# Designing a nanobody against a lysine and phenylalanine loop site

A lysine on an exposed loop is the most distinctive feature of this site: three aspartates of the starting nanobody surround it. Two neighbouring loop phenylalanines and an arginine offer flat and charged surface nearby, and a helix carrying glutamate and glutamine borders the rest. The target is protein DRP10_00920 from a Candidatus Aenigmatarchaeota archaeon, possibly one domain of it.

Target sequence: MMNLNLAEGRYLVKLARDSISYYLKNLVPPPAPKTKFPNLLEKRGVFCTLLTYPENKLRGCIGLIAPEKSLINATIEASCSATQDPRFFPLEESELNKIIIELTILSEMQRILVYEPRDYLKEIKIGKDGLYLKYHYNSGIFLPQVPIEQRWDVKTYLSELCLKAGLTEDSWITKPVQLYKFQAQIFSEAEPNGEVFERKLSI

Starting nanobody sequence: EVQLVESGGGLVQTGDSLRLSCAASGSIPSNSFMAWFRQAPGKQRELVARVDSDGDTDYADFAKVRFTISRDTAKQTVYLQMSSLRPEDTAVYYCAVFNINYEYWGQGTQVTVSS

In silico complex, binder last:
């Protein structure tokens, strides 16, 4: 996450907007462009969030957690898919000047290894760490902003993650879950097609 | 934990009206959307209507004239008033509550519209 500078973040947000515009016109994702930024060729997770402007309401949000593809390709896919988020009606071309785009770029996943489950509480920082949990066919993810917005402590954060994964709320204690932490950088448009800035998480 | 319970489905005739209800137990986050989806036999589940926390509504084209979504914040309940029902409205109707971070689904209620 601390790997991307503002120029790289601006490039990705612009790529996301261009990809959406292309997709809404052509009904297929655009081909990946060549980039001068080697860091953007690395495999990293990304979420694309579409918000109404100026109301700042969720309009769509789709992400790739552990992609098998470069950040460039993941950004194209996530941004195009966000326009088709099934919780909303498909984004129309006429809406492009009424939305802002926000990209959440995930760091590499870091396995959390503890001697006993209570030690997880010491390894997780609210406002810094996103969490990804796996157990057999079940998985769940929360981005770092979630526990801030929900005003959760770490114990609640873990319990809610288990529920999101389709497990019982105490599964982080009672089951041999695979728990990962990660950080995120957030790059957002200030207005439709406007200046891109890095948004800092606040507690 | 949020649990959603739909009610009000059933067998009706073409032209009839029905009102679906969905009551939420537990605490719903204040920034949540409430919605109705439906799934007809052999088709994918589709969004019918949604209402956000500000009361703004949005509808599928097939629903804009004949259906009305509303919510009662005090009861944590969302309604779907369906009028002038047609056989193609036959489906299982699902209530959902969601925001950017999570979503909850009801078990569904069957609506069957006979000719």
């Amino acid at each position: 996450m601390m790997n991307l500078n503002l120029a790289e973040g601006r490039y990705l947000v612009k790529l996301a907007r261009d990809s959406i515009s292309y997709y809404l016109k052509n009904l297929v994702p655009p081909p990946a462009p060549k980039t001068k930024f080697p860091n953007l060729l690395e495999k990293r997770g990304v979420f694309c969030t579409l918000l109404t402007y100026p109301e700042n309401k969720l309009r769509g949000c789709i992400g790739l957690i552990a992609p098998e593809k470069s950040l460039i390709n993941a950004t194209i896919e996530a941004s195009c898919s966000a326009t088709q988020d099934p919780r909303f009606f498909p984004l129309e071309e006429s809406e492009l000047n009424k939305i802002i785009i926000e990209l959440t770029i995930l760091s590499e996943m870091q396995r959390i290894l503890v001697y006993e489950p209570r030690d997880y509480l010491k390894e997780i920082k609210i406002g810094k760490d996103g969490l990804y949990l796996k157990y057999h066919y079940n998985s769940g993810i929360f981005l770092p902003q979630v526990p801030i917005e929900q005003r959760w402590d770490v114990k609640t954060y873990l319990s809610e993650l288990c529920l999101k994964a389709g497990l019982t709320e105490d599964s982080w204690i009672t089951k041999p879950v695979q728990l990962y932490k990660f950080q995120a950088q957030i790059f957002s448009e200030a207005e439709p097609n406007g200046e891109v800035f890095e948004r800092k998480l606040s507690i | 934990e949020v649990q959603l319970v739909e009610s009000g489905g059933g067998l009706v005739q073409t032209g009839d009206s029905l009102r679906l209800s969905c009551a939420a137990s537990g605490s719903i986050p204040s920034n949540s959307f409430m919605a109705w989806f439906r799934q007809a036999p052999g088709k994918q589940r589709e969004l019918v209507a949604r209402v956000d926390s500000d009361g703004d509504t949005d509808y599928a084209d097939f629903a804009k004239v004949r259906f009305t979504i509303s919510r009662d914040t005090a009861k944590q309940t969302v309604y779907l008033q369906m009028s002038s029902l047609r056989p193609e409205d036959t489906a299982v109707y699902y209530c959902a509550v969601f925001n950017i971070n999570y979503e909850y689904w009801g078990q569904g209620t069957q609506v069957t519209v006979s000719s």

Structures and binding effects alike are calculated here, not measured in a laboratory, so whether any design really binds is unknown.

The lysine is the target's Lys57, and the nanobody's Asp52, Asp54 and Asp56, all in CDR2, form modelled salt bridges with it. Asp58 and Ala60 lie against the target's Phe89, while Phe33, Leu47 and Arg50 cover Phe88. In CDR3, Phe98 packs on Arg87, Ile100 on Leu58 and Cys61, and Asn101 meets the helix at Val146 and Glu149. Binder numbering simply runs along the chain, not by an antibody scheme. Each round alters the current lead, which at first is the starting design.

## 1. CDR1 and the CDR3 tip

What happens when P29S/F98W/I100A/N101L changes one CDR1 residue and three in CDR3?

Prediction: a predicted loss, so the starting design remains the current lead. Asn101 packs on the target's Val146, hydrogen-bonds to Glu149 and makes a backbone hydrogen bond to Lys164; Leu101 keeps only packing, on Gln145 and Val146. Ala100 no longer reaches Cys61. Trp98 adds Phe88 to the Arg87 contact, and the binder's Glu103 gains a salt bridge with Arg87. Residue 29 has no steady contact either way. The lost polar contacts at 101 may outweigh these gains, but the four substitutions are not separated.

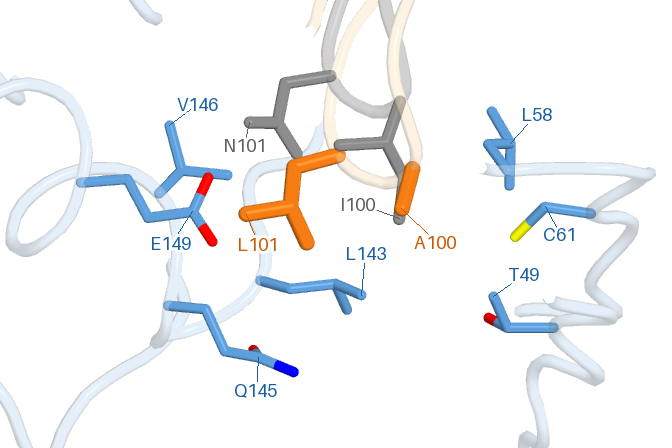
Close-up of N101L and I100A near the target's Leu58, Cys61, Val146 and Glu149, with the old side chains gray, the new ones orange and the target's residues blue. In every panel, a dashed line is a polar contact in that particular model; the description keeps to bonds found in a majority of the models.

## 2. An aromatic pair

Does D58F/N101F, placing one phenylalanine in CDR2 and one in CDR3, suit the site?

Prediction: this pair is predicted to destabilize the complex, and the current lead stays. Phe58 touches the target's Phe89 only lightly, where Asp58 packs on it. Phe101 spreads over Gln145, Val146 and Glu149 but gives up the hydrogen bonds of Asn101 to Glu149 and Lys164. Binder residue Asn99 also loses its backbone hydrogen bond to Arg87. Extra aromatic surface perhaps fails to repay the lost polar contacts, though the pair cannot say which substitution matters more.

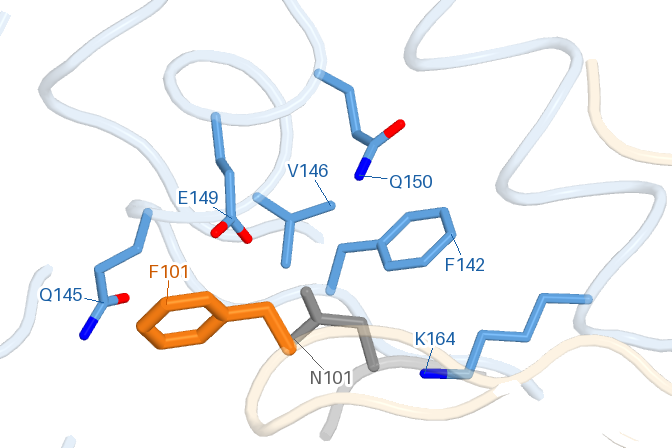
Close-up of N101F beside the target's Gln145, Val146, Glu149 and Lys164.

## 3. The residue after the tip

How does the complex respond to Y102L, a single substitution in CDR3?

Prediction: essentially no change, and the current lead is kept. Tyr102 only grazes the target's Gln150, whereas Leu102 packs on Phe142, Gln150 and Trp152. Against that, the binder's Glu1 now sits close to Glu169, a like charge, and Ile100 loses Cys61. These shifts plausibly cancel, with new greasy contact on one side and mild repulsion on the other.

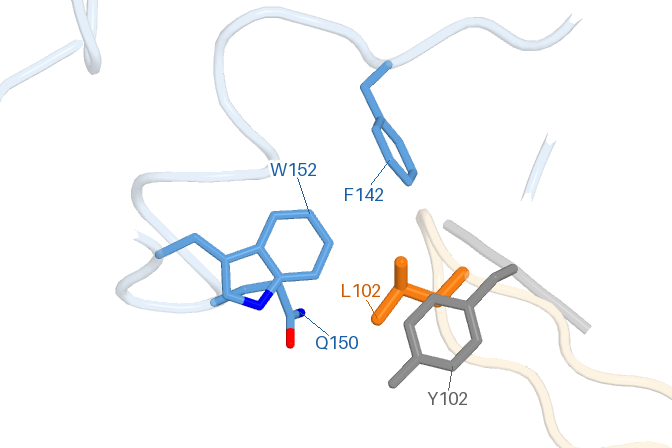
Close-up of Y102L beside the target's Phe142, Gln150 and Trp152.

## 4. Four substitutions together

What does P29S/N99D/N101F/Y102L do, with one substitution in CDR1 and three in CDR3?

Prediction: a predicted gain, and all four substitutions carry forward in the new current lead. Asp99 keeps the backbone hydrogen bond to the target's Arg87 and adds a hydrogen bond to Gln150. Phe101 packs on Cys61, Leu143, Gln145 and Val146 while retaining the backbone bond to Lys164, and Leu102 covers Phe142, Gln150 and Trp152. Ser29 adds only a faint touch on Gln150. Broader packing alongside preserved polar contacts may explain the gain, but no single substitution can claim it.

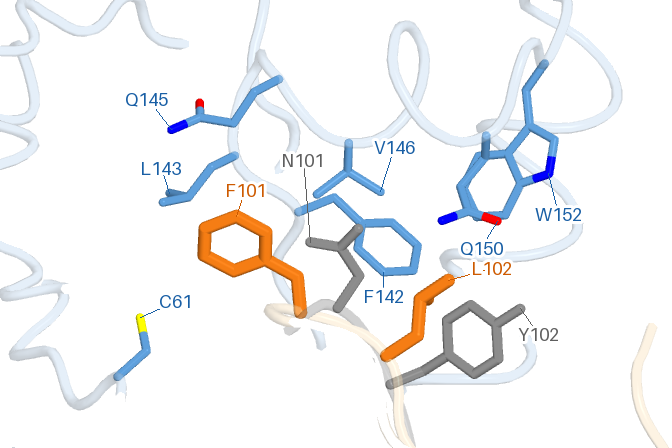
Close-up of N101F and Y102L among the target's Cys61, Phe142, Val146, Gln150 and Trp152.

## 5. Phenylalanine against phenylalanine

Is D58F, tested alone in CDR2, a good partner for the target's Phe89?

Prediction: a large predicted loss; the current lead keeps Asp58. Both the old aspartate and the new phenylalanine pack on Phe89, so that contact does not explain the result. The binder's Phe33 does lose its packing on Arg87. Losing a negative charge at position 58 may matter, although the modelled contacts show no partner for that charge.

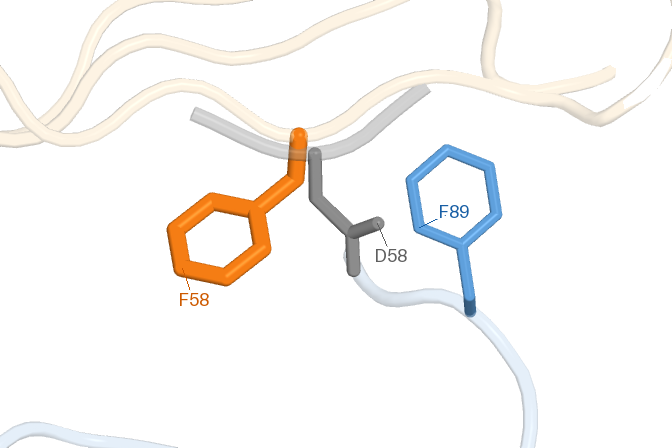
Close-up of D58F beside the target's Phe89.

## 6. Small changes across two loops

Can D56E/D58V/F98Y/I100V, two substitutions in CDR2 and two in CDR3, refine the fit?

Prediction: the set is predicted to destabilize the complex strongly, and the current lead is unchanged. Asp56 has a salt bridge with the target's Lys57, but the longer Glu56 barely touches it. Val58 still packs on Phe89. Tyr98 hydrogen-bonds to the backbone of Arg87 and packs on Arg87 and Phe88; Val100 keeps Leu58 and Cys61 but loses its backbone bond to Arg87. The weakened charge pairing at Lys57 is one likely contributor, not a proven cause.

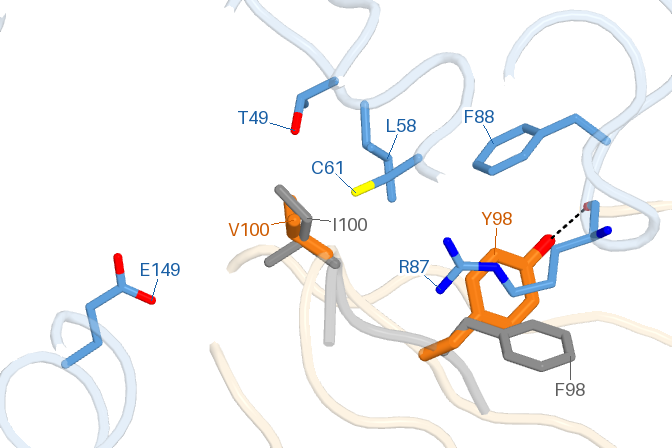
Close-up of I100V and F98Y near the target's Leu58, Cys61, Arg87 and Phe88.

## 7. Neighbours in CDR2

What follows from D58V/Y59Q, which alters two adjacent CDR2 residues?

Prediction: a large predicted loss, leaving the current lead in place. Val58 packs on the target's Phe89 as Asp58 does, and residue 59 touches Phe89 only faintly before and after. The visible damage lies elsewhere: Asp56 loses its salt bridge with Lys57, Asp99 its backbone hydrogen bond to Arg87, and Phe33 its packing on Arg87. The missing salt bridge may account for part of the drop, but the two substitutions are not separated.

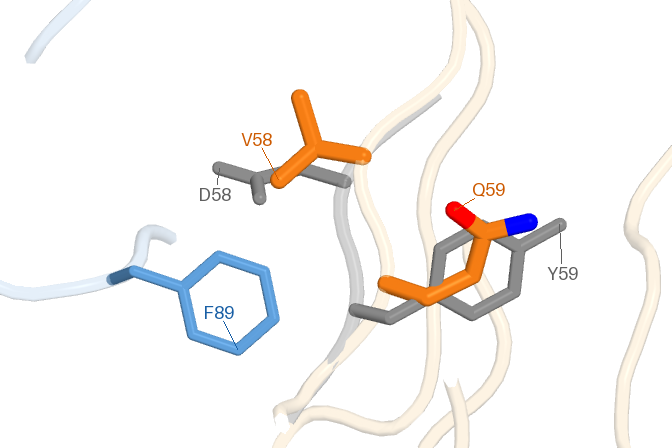
Close-up of D58V and Y59Q beside the target's Phe89.

## 8. Trading an aromatic for a polar residue

What if F33N replaces the CDR1 phenylalanine that packs on the target's Arg87 and Phe88?

Prediction: F33N is predicted to stabilize the complex, and Asn33 joins the current lead. Asn33 itself barely touches Phe88. Around it, the binder's Phe37 now packs on Arg87, Phe98 extends to Phe88, and Phe101 reaches Glu149. Asp99 loses its hydrogen bonds to Arg87 and Gln150, and Ile100 loses Cys61. A smaller side chain may leave room for the other aromatics to settle on this patch.

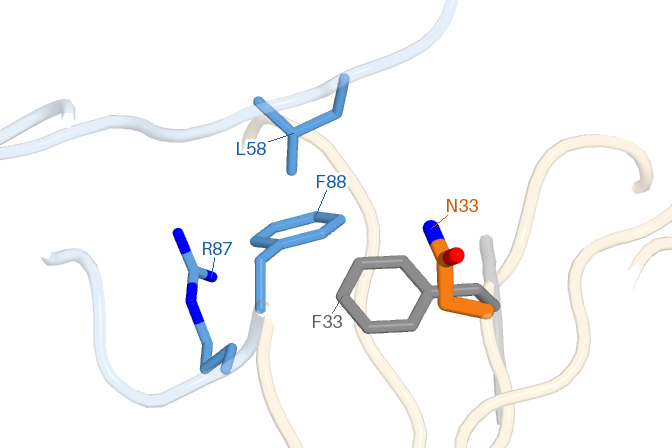
Close-up of F33N near the target's Leu58, Arg87 and Phe88.

## 9. Altering the lysine's partners

How does D52S/D54E/F98W/I100V fare, with two substitutions among the aspartates of CDR2 and two in CDR3?

Prediction: a large predicted loss, with the current lead retained. Before the change, Asp52 and Asp54 form salt bridges with the target's Lys57, Phe98 packs on Leu58, Arg87 and Phe88, and Ile100 packs on Leu51 and Leu58. Afterwards the model cannot place the four new residues reliably, so their contacts offer no explanation. Ser52 has no charge to offer Lys57, which could contribute.

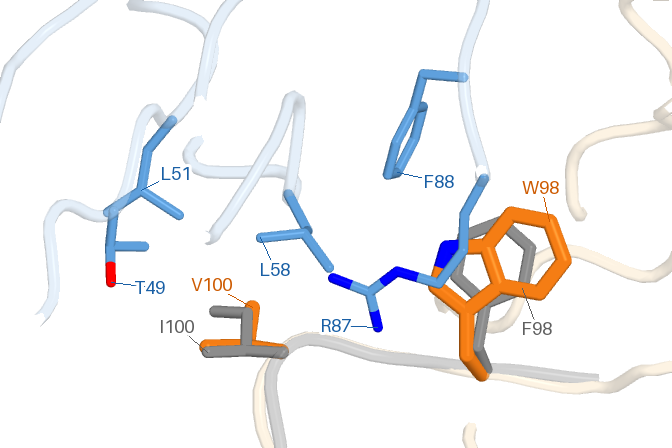
Close-up of F98W and I100V near the target's Leu51, Leu58, Arg87 and Phe88.

## 10. Keeping the charge, trimming the tip

Does D58E/I100A, one substitution in CDR2 and one in CDR3, alter the balance?

Prediction: next to no difference, so the current lead stands. Glu58 still packs on the target's Phe89. Ala100 swaps Leu51 for Cys61 and keeps Leu58, while Asp99 regains its backbone hydrogen bond to Arg87 and Phe101 gives up Glu149 for Cys61. Keeping an acid at position 58 may help this pair hold level, although offsetting effects remain possible.

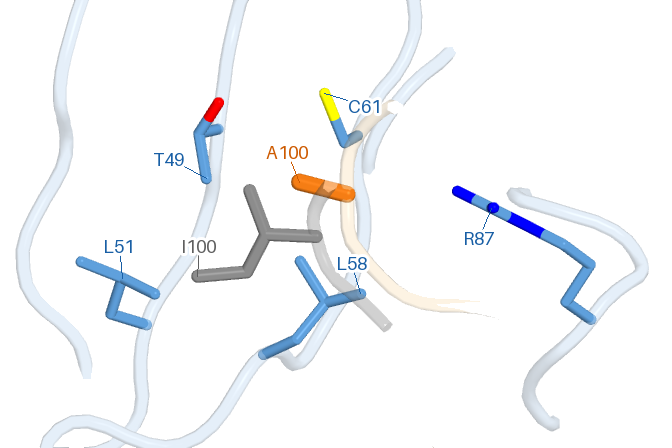
Close-up of I100A near the target's Leu51, Leu58, Cys61 and Arg87.

## 11. The arginine on the phenylalanines

Can R50Q/Y59H, both in CDR2, replace the existing cover over the target's phenylalanines?

Prediction: this pair is predicted to destabilize the complex by a large margin, and the current lead remains. Arg50 packs on the target's Phe88; Gln50 packs on Phe89 instead. His59 touches Phe89 as lightly as Tyr59 does. Asp56 also loses its salt bridge with Lys57, a plausible source of some of the loss, but the pair hides each substitution's share.

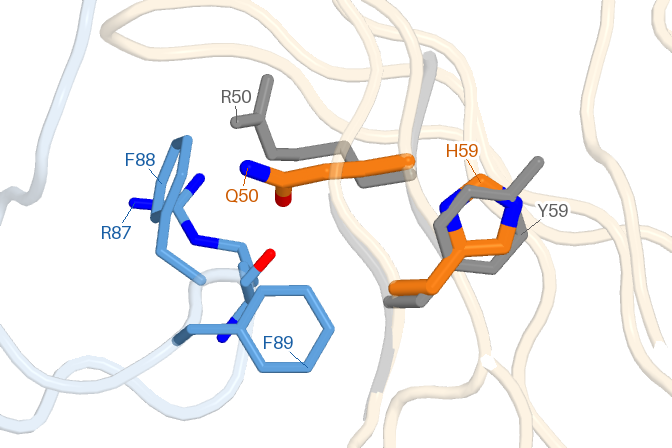
Close-up of R50Q and Y59H beside the target's Arg87, Phe88 and Phe89.

## 12. A positive charge on the helix

Would F101R, a lone CDR3 substitution, profit from the target's Glu149?

Prediction: the complex is predicted to hold steady, and the current lead keeps Phe101. Arg101 packs on the same Gln145, Val146 and Glu149 as the phenylalanine and adds a salt bridge with Glu149. It also comes near the target's Arg199, a like charge. Attraction and repulsion may roughly offset each other.

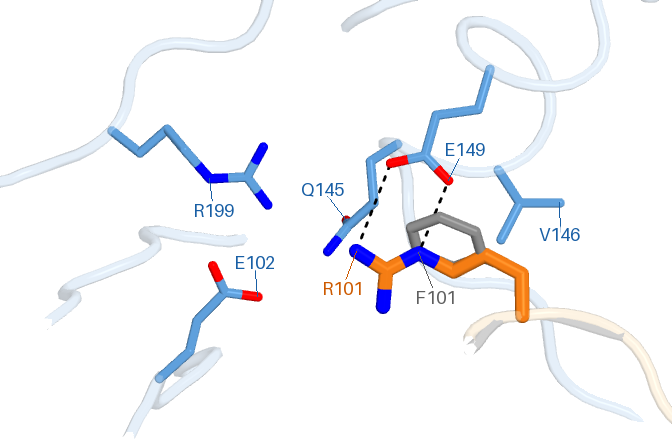
Close-up of F101R among the target's Val146, Glu149 and Arg199.

## 13. Rebuilding the charged edge

What becomes of the site under D52P/D54F/Y59E/I100K, three substitutions in CDR2 and one in CDR3?

Prediction: a predicted loss, and the current lead goes on unchanged. Pro52 and Phe54 have no steady contact where two aspartates hold the target's Lys57, and Asp56 loses its salt bridge too. Glu59 touches Phe89 faintly, as Tyr59 does. Lys100 exchanges packing on Leu51 and Leu58 for a salt bridge with the target's Glu102. Stripping Lys57 of its acidic partners is a likely factor, though four substitutions act at once.

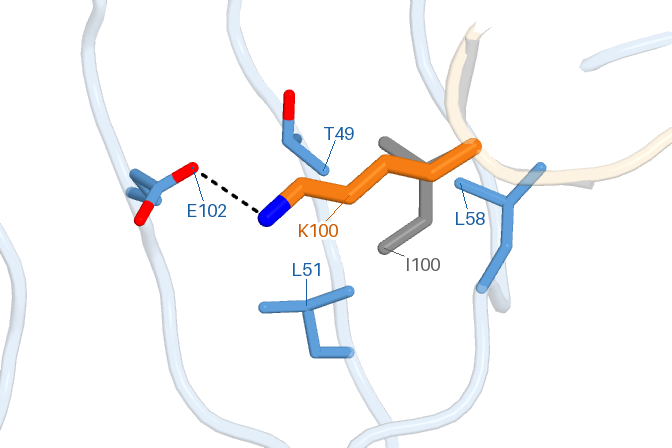
Close-up of I100K near the target's Leu51, Leu58 and Glu102.

## 14. A compact turn

What does F101G/L102P do to the CDR3 tip?

Prediction: a predicted gain, and Gly101 and Pro102 enter the new current lead. Phe101 packs on the target's Gln145, Val146 and Glu149; Gly101 drops that packing but makes a backbone hydrogen bond to Lys164. Pro102 keeps Gln150 and Trp152 and releases Phe142. Nearby, Asp99 hydrogen-bonds to Gln150, and Tyr104 packs on and hydrogen-bonds to Glu160. The added polar contacts may repay the lost bulk, with credit shared by the pair.

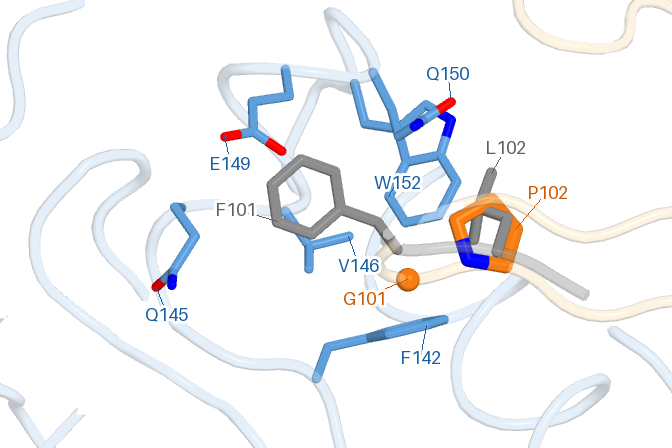
Close-up of L102P and F101G near the target's Val146, Glu149, Gln150 and Trp152.

## 15. Charge at the turn

Is P102R, alone in CDR3, a better answer to the target's Glu160?

Prediction: a predicted loss, so the current lead keeps Pro102. Arg102 gains a salt bridge with Glu160 and packs on Phe142 and Lys164, but abandons Gln150 and Trp152. The new charge pair apparently does not make up for the lost packing, and placing an arginine near Lys164 may add some repulsion.

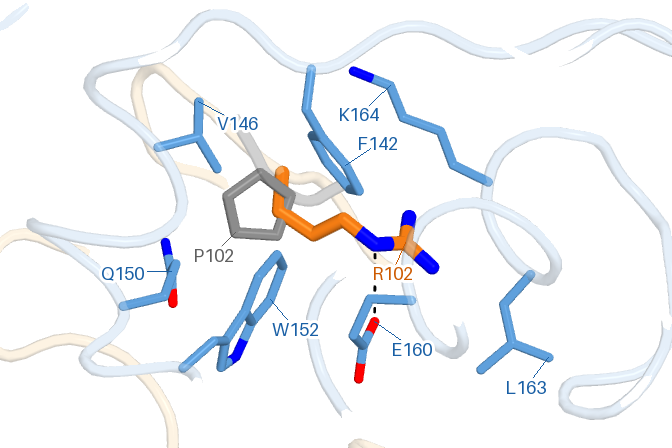
Close-up of P102R near the target's Phe142, Gln150, Trp152, Glu160 and Lys164.

## The overall best

The best design is the lead from round 14, which differs from the start by P29S/F33N/N99D/N101G/Y102P. It shows a large predicted gain over the starting design, with a confidently modelled interface.

Final nanobody sequence: EVQLVESGGGLVQTGDSLRLSCAASGSISSNSNMAWFRQAPGKQRELVARVDSDGDTDYADFAKVRFTISRDTAKQTVYLQMSSLRPEDTAVYYCAVFDIGPEYWGQGTQVTVSS

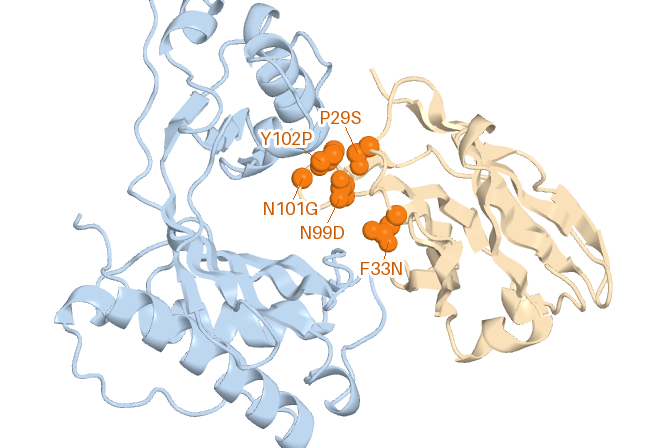
The whole final complex, with the target pale blue, the binder pale orange and the side chains that differ from the start shown as orange spheres.

## What this target wants from a binder

The predictions favor acids at 52, 54 and 56 facing the target's Lys57. Every set that disturbs them loses, though always alongside other substitutions. Position 58 also favors an acid: phenylalanine alone costs heavily, valine appears only in losing sets, and glutamate holds level when paired with I100A.

Over Arg87, Phe88 and Phe89, the predictions favor keeping Arg50 and Phe98, with Asn rather than Phe at 33. Only the position 33 result is isolated. Ile100 supplies greasy contact with Leu58; alanine is tolerated in one pair, while valine and lysine occur only in losing sets.

Along the helix, Asp99 can hydrogen-bond to Gln150, but its gain comes in a group. Position 101 needs no large side chain: arginine matches phenylalanine, and glycine succeeds together with Pro102. At 102, a compact nonpolar residue against Gln150 and Trp152 is favored over arginine. What the predictions advise avoiding is uncharged replacements around Lys57, bulk or greasiness at 58, and new charges that cost established packing.